Client: Which surface of this bacterial lactoylglutathione lyase does the 84-residue minibinder cover?
Target: MEVTGLDHINITAPLALLENVRDFYLHVLALRQGPRPSGFRRQGFWLYAGEAPILHLTASETAGSDSPTTGYLDHVALRCRGLPETLRRLAEHCLSHSVEVVPGLGQTQIFLRDPSGLGVELNFVGEFPQAAERSV
Starting binder: MSEKVKKAYEKLIEERIKKYGNNFIGTYDIKKLFKKAGKEKGLSEEEIERKFEKFREERFDSNPDKFSNKREEILKLIEEYLDQ

Structure prediction before any mutation:
Amino acid sequence: MEVTGLDHINITAPLALLENVRDFYLHVLALRQGPRPSGFRRQGFWLYAGEAPILHLTASETAGSDSPTTGYLDHVALRCRGLPETLRRLAEHCLSHSVEVVPGLGQTQIFLRDPSGLGVELNFVGEFPQAAERSV
Amino acid sequence: MSEKVKKAYEKLIEERIKKYGNNFIGTYDIKKLFKKAGKEKGLSEEEIERKFEKFREERFDSNPDKFSNKREEILKLIEEYLDQ
Repeated sequence: MEVTGLDHINITAPLALLENVRDFYLHVLALRQGPRPSGFRRQGFWLYAGEAPILHLTASETAGSDSPTTGYLDHVALRCRGLPETLRRLAEHCLSHSVEVVPGLGQTQIFLRDPSGLGVELNFVGEFPQAAERSV
Repeated sequence: MSEKVKKAYEKLIEERIKKYGNNFIGTYDIKKLFKKAGKEKGLSEEEIERKFEKFREERFDSNPDKFSNKREEILKLIEEYLDQ
């Protein structure tokens, strides 16, 4: 028996919030909505990075739950390419974020939150911003 | 665009930042603004829903690179689709 990697992350939320979450990952982070198997009892969306459905969105049955928490889970990290385009897209959407350069790991990290309040870290291995692009 | 709709937009942003720490508004929030603006223009609920679905299909779902979360862009698009 061997764990070979992280397969996906699931976000369960009321459908109204879940649609905002889907829209964020599609329009800001450029994931792609793609095929989702039939037979699930709940509505949902599968979001793809390339051919991998890395993010599953599942509508909760509890329509009145407006205060989701992630408990001690602080954030998820996504492996990314295209730091200049990413910074430009975040600016186009007027989205708050912070930029951290980690020289010891040879990477740049961007931190923001998704519409459900989940922390999202974007990792850019081997990419570095110009000094004016930090912490915008 | 009326001052009531503009204030509704600002309230949505404030509430999202307070609750989620995120200022992105998606189709659910935009639909609320469509309803408010469409009612002010005297459109029926059916007309407003049809125009919102056209906006979503043409600008939101089928071409993610053509949507911007900027206040002015969102408000402009809402008015454009309601006036069609």

Consultant: It covers the target helix running from Ala16 to Val28, the region from Arg89 to Leu95, and the stretch around Pro115. All structures and changes in binding here are computed, not measured. Each step is compared with the parent, the best design up to that point.

Client: What happens with binder Phe24 to Tyr together with Asn69 to His?

Consultant: The pair gives a predicted loss. Tyr24 keeps the old loop contacts with target Asp23, Phe24, Val28 and Pro115, and adds a hydrogen bond to the Asp23 backbone. His69, in another loop, loses the backbone hydrogen bond to target His93 and only grazes it. That may be the cost, but the mutations cannot be separated.

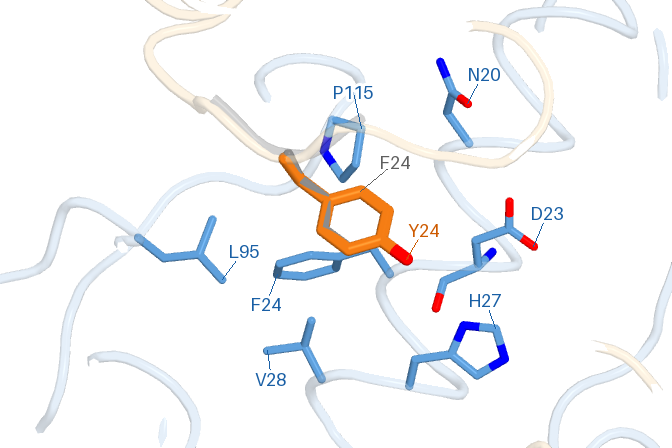
Binder Phe24 to Tyr near target Asp23, Phe24, Val28 and Pro115, with the old side chain gray, the new one orange and target residues blue. Only one of the repeated predictions is pictured each time, with dashes for its possible hydrogen bonds; only those that persist from model to model count as bonds in the text.

Client: And Arg16 to Trp, in the binder's first helix?

Consultant: It is disfavored by the calculation. Arg16 only skims the target, whereas Trp rests against target Leu17. Binder Asn22 and Asn23, however, lose their packing with target Arg113 and Leu95, so the bulky ring may shift the neighboring loop.

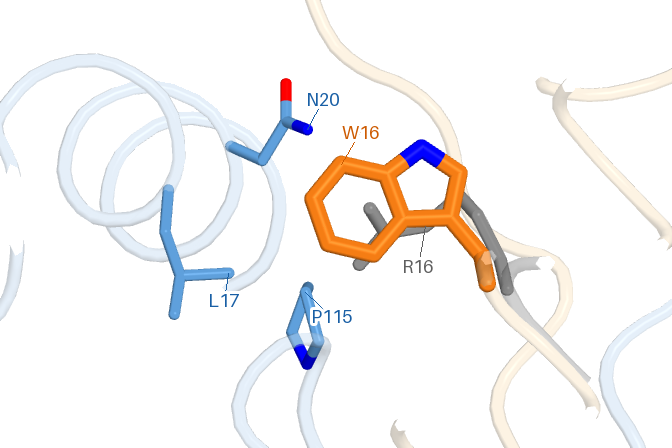
Binder Arg16 to Trp beside target Leu17, Asn20 and Pro115.

Client: What about Asp65 to Lys?

Consultant: Predicted binding is essentially unchanged, and the parent stays. This loop residue gives up a salt bridge with target Arg89 and just brushes Ala30 and Arg89. The bridge seems to be worth little, as is common for exposed charge pairs.

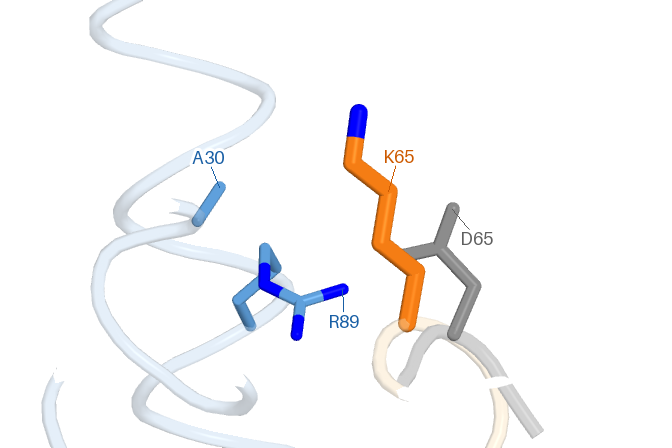
Binder Asp65 to Lys near target Ala30 and Arg89.

Client: How does Asn22 to Ser fare?

Consultant: It brings a predicted gain and becomes the parent. Ser keeps the hydrogen bond to the target Arg113 backbone while shedding contact with Asp114 and Pro115. New hydrogen bonds link binder Asn23 to the target Ser96 backbone, and the binder Tyr28 backbone to target Asn20. The smaller side chain may let this loop settle better.

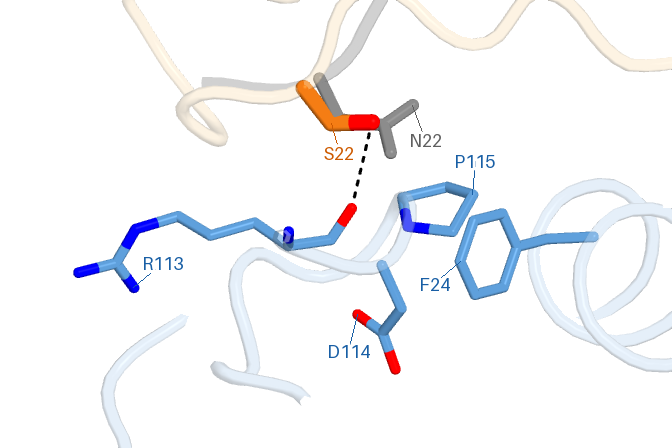
Binder Asn22 to Ser beside target Arg113, Asp114 and Pro115.

Client: And Asp65 to Lys on this parent?

Consultant: The calculation shows no real difference, so it is not kept. The salt bridge to target Arg89 goes again, and Lys finds no lasting partner.

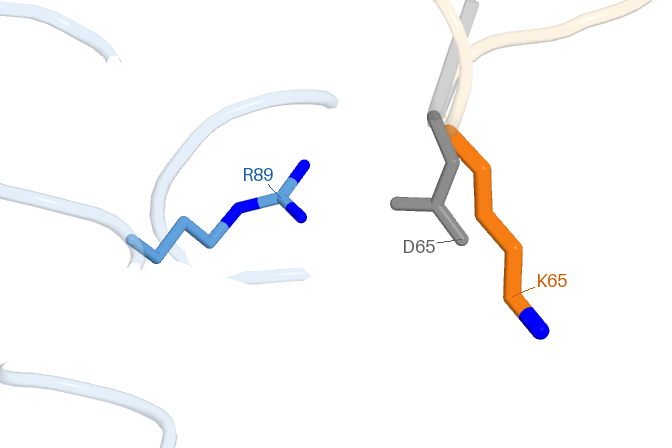
Binder Asp65 to Lys near target Arg89.

Client: What does Pro64 to Asn do?

Consultant: It is neutral in the prediction, and Pro stays. Pro64 lies against target His27 and hydrogen-bonds to it through its backbone, while Asn hardly reaches it. That loop contact appears dispensable.

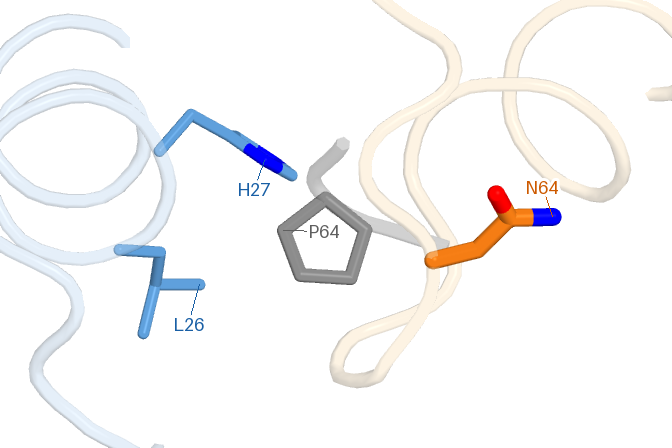
Binder Pro64 to Asn near target Leu26 and His27.

Client: What about Lys32 to Ile with Ser68 to Phe?

Consultant: Together they are favored by the calculation, and both carry forward. Position 32, in the second helix, makes no lasting target contact with either side chain. In the loop, Phe68 trades serine's hydrogen bond to the target Glu92 backbone for packing against Glu92 and His93, and binder Asn69 gains a bond to the His93 backbone. Phe68 is the more visible change, but neither mutation is tested alone.

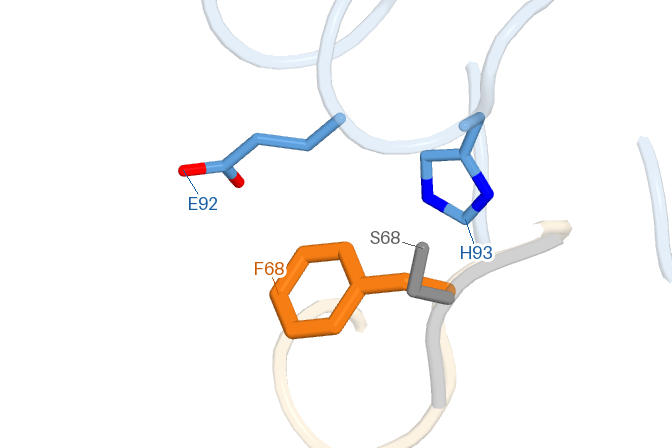
Binder Ser68 to Phe beside target Glu92 and His93.

Client: And Lys31 to Arg, in that same helix?

Consultant: There is no clear predicted gain or loss, so Lys remains. Arg forms a salt bridge with target Glu19 where Lys had no regular partner. Water may compete for that pair enough to cancel the benefit.

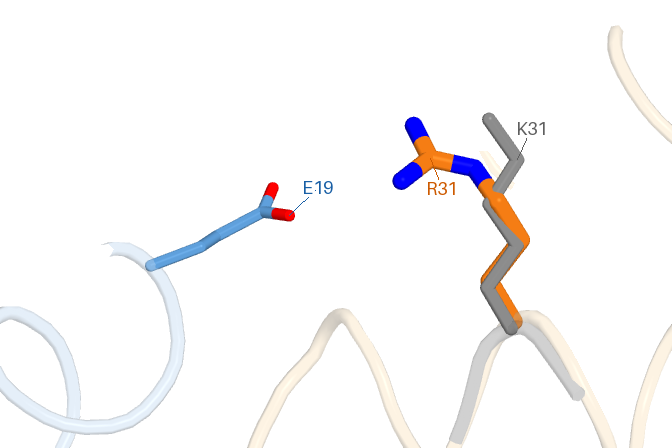
Binder Lys31 to Arg near target Glu19.

Client: What comes of Gly26 to Ser?

Consultant: A large predicted loss. Gly26, just before the second helix, sits in light contact with target Asn20 and Asp23. Ser presses against Asn20 and hydrogen-bonds to it, but binder Tyr28 and Asp29 lose their own bonds to Asn20. Even a small side chain seems to displace better partners.

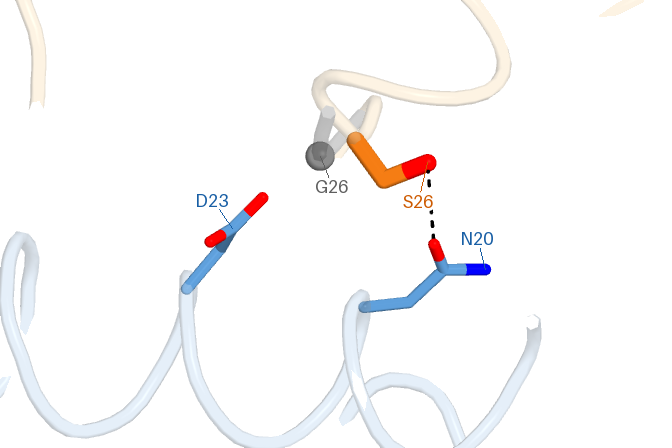
Binder Gly26 to Ser beside target Asn20 and Asp23.

Client: How about Lys19 to Gln with Asn23 to His?

Consultant: The calculation strongly disfavors them. Lys19, in the first helix, has a salt bridge and a hydrogen bond with target Asp66, and neutral Gln keeps neither. His23 still reaches the target Cys94 backbone and Leu95 but misses the Ser96 backbone. Either mutation, or both, could be responsible.

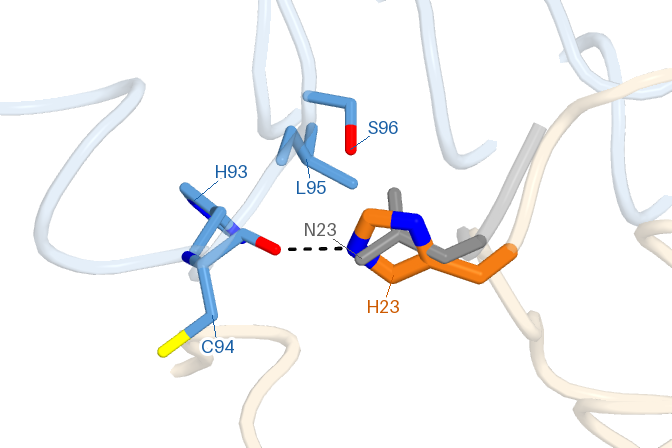
Binder Asn23 to His beside target Cys94, Leu95 and Ser96.

Client: What does Asp65 to Lys do in the present parent?

Consultant: Here it yields a predicted gain and is carried forward. In place of the salt bridge, Lys65 lies against target Ala30 and bonds through its backbone to Arg89. The binder Lys66 backbone bonds to target His27, and binder Asn23 engages target Ser96 more fully, although Phe68 loses its packing. Since this mutation was neutral earlier, its value seems to depend on how the surrounding loop sits.

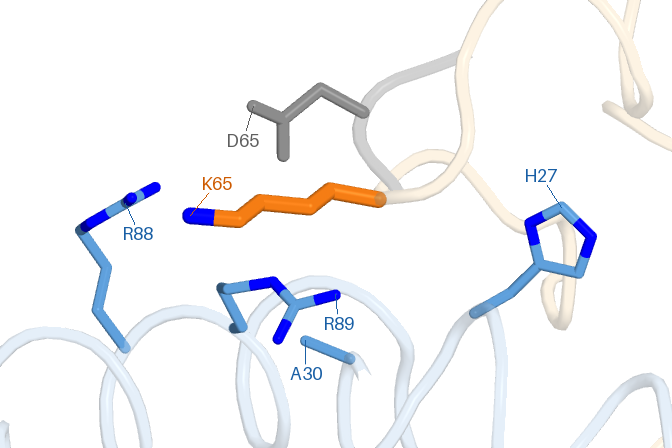
Binder Asp65 to Lys near target His27, Ala30 and Arg89.

Client: And Asn69 to Phe?

Consultant: The predicted loss is large. Asn69 rests against target His93 and hydrogen-bonds to its backbone, which a Phe side chain cannot do. Binder Lys66 and Phe67 also lose contacts with target His27 and Val28. Like His earlier, a ring here makes only glancing contact, suggesting a need for a compact polar residue.

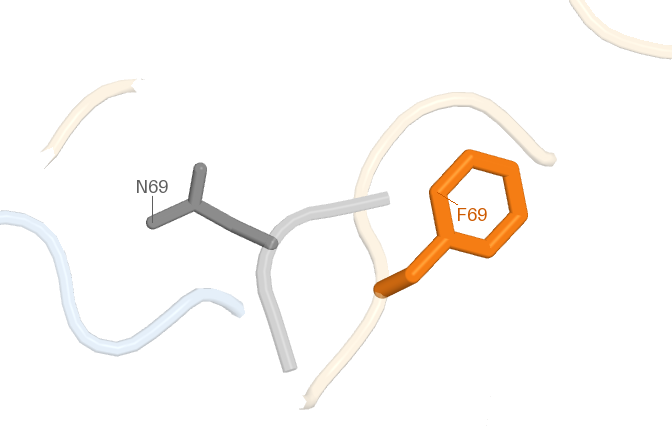
Binder Asn69 to Phe, with the old binder laid onto the new pose and no target residue close enough to draw.

Client: What about Arg16 to His with Phe24 to Arg?

Consultant: They are heavily disfavored by the calculation, which finds no reliable placement for the binder, so the new contacts are unknown. In the parent, Arg16 is marginal, while binder Phe24 nestles among target Phe24, Val28, Leu95 and Pro115. Putting a charge in that oily patch is a plausible cause, though His16 may contribute.

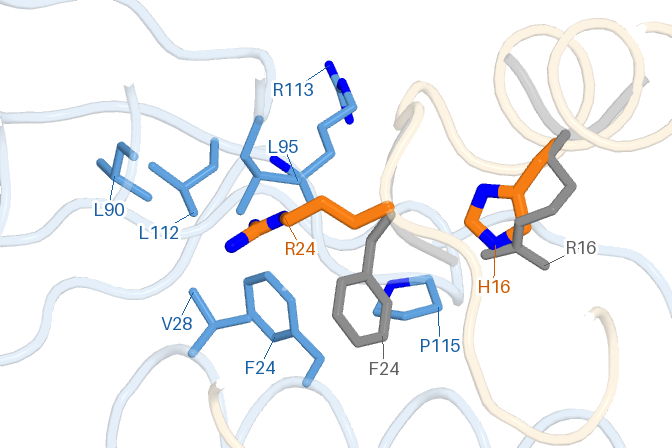
Binder Phe24 to Arg and Arg16 to His, laid onto the earlier design's pose near target Phe24, Val28, Leu95 and Pro115.

Client: How does Asn23 to Gly fare?

Consultant: It produces a predicted loss. Asn23 hydrogen-bonds to target Cys94 and Ser96 and lies against Leu95, while Gly retains only a faint touch on Leu95. The amide side chain probably helps fasten the binder to this target loop.

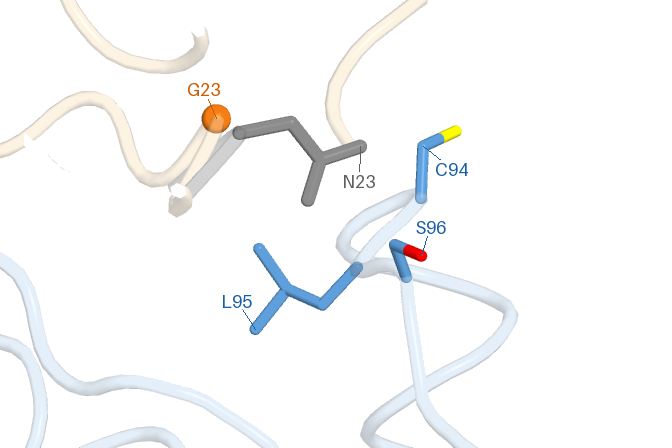
Binder Asn23 to Gly beside target Cys94, Leu95 and Ser96.

Client: And Gly26 to Thr?

Consultant: This mutation is strongly disfavored by the calculation. Like Ser, Thr makes the closer contact and hydrogen bond with target Asn20 that Gly lacks, while binder Tyr28 and Asp29 lose their bonds to it. Both results suggest there is little room for a side chain.

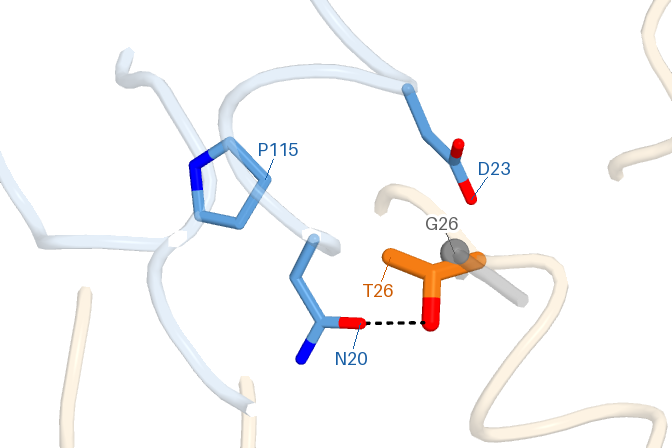
Binder Gly26 to Thr near target Asn20, Asp23 and Pro115.

Client: What happens with Asp29 to Ala and Lys66 to Ala?

Consultant: The result is a large predicted loss. Ala29, in the second helix, cannot hydrogen-bond to target Asn20 as Asp does, and binder Tyr28 loses its bond there too. Ala66 keeps the backbone bond to target His27. That casts suspicion on position 29 without isolating it.

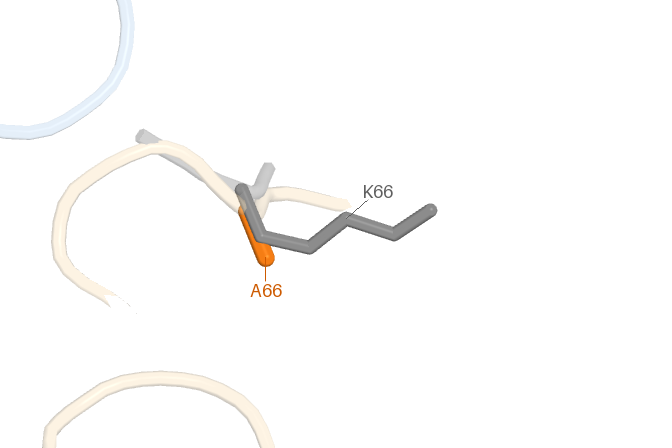
Binder Lys66 to Ala, with no target residue close enough to draw.

Client: And Asp29 to Glu?

Consultant: It carries a large predicted loss. Glu keeps the charge and the hydrogen bond to target Asn20, but binder Asn23 loses side-chain contact with target Ser96, and Lys65 leaves target Ala30. The extra length may shift the binder, though the contacts do not fully explain so big a drop.

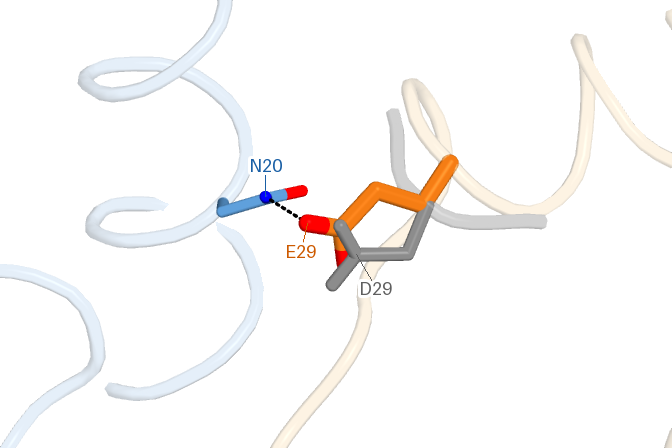
Binder Asp29 to Glu beside target Asn20.

Client: Which design comes out best overall?

Consultant: The one combining Asn22 to Ser, Lys32 to Ile, Ser68 to Phe and Asp65 to Lys. It shows a large predicted gain over the start, with a confidently modelled interface.
Final binder: MSEKVKKAYEKLIEERIKKYGSNFIGTYDIKILFKKAGKEKGLSEEEIERKFEKFREERFDSNPKKFFNKREEILKLIEEYLDQ

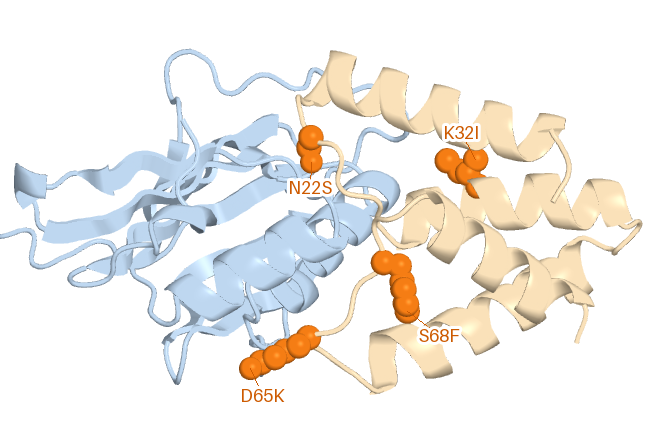
The final complex, with the target pale blue, the binder pale orange and side chains that differ from the start as orange spheres.

Client: So what does this target want from a binder?

Consultant: The predictions favor a nonpolar ring at binder position 24, against target Phe24, Val28, Leu95 and Pro115. Binder Tyr20 and Phe67 supply aromatic packing on either side, and Thr27 hydrogen-bonds to target Asp23, though none of these is varied. Around target Asn20, the predictions favor Gly at 26 and the short acid Asp at 29, leaving the Tyr28 backbone free to bond.

They also favor compact polar side chains facing exposed target backbone: Ser22 at Arg113, Asn23 at Cys94 and Ser96, and Asn69 at His93. Lys65 helps only in the later setting, and Ile32 and Phe68 are supported only as a pair.

The changes to avoid are a side chain at 26, a longer acid at 29, Gly at 23, Trp at 16, a ring at 69 and probably a charge at 24. An added hydrogen bond or salt bridge brings no assured predicted gain, especially when it displaces the bonds around target Asn20.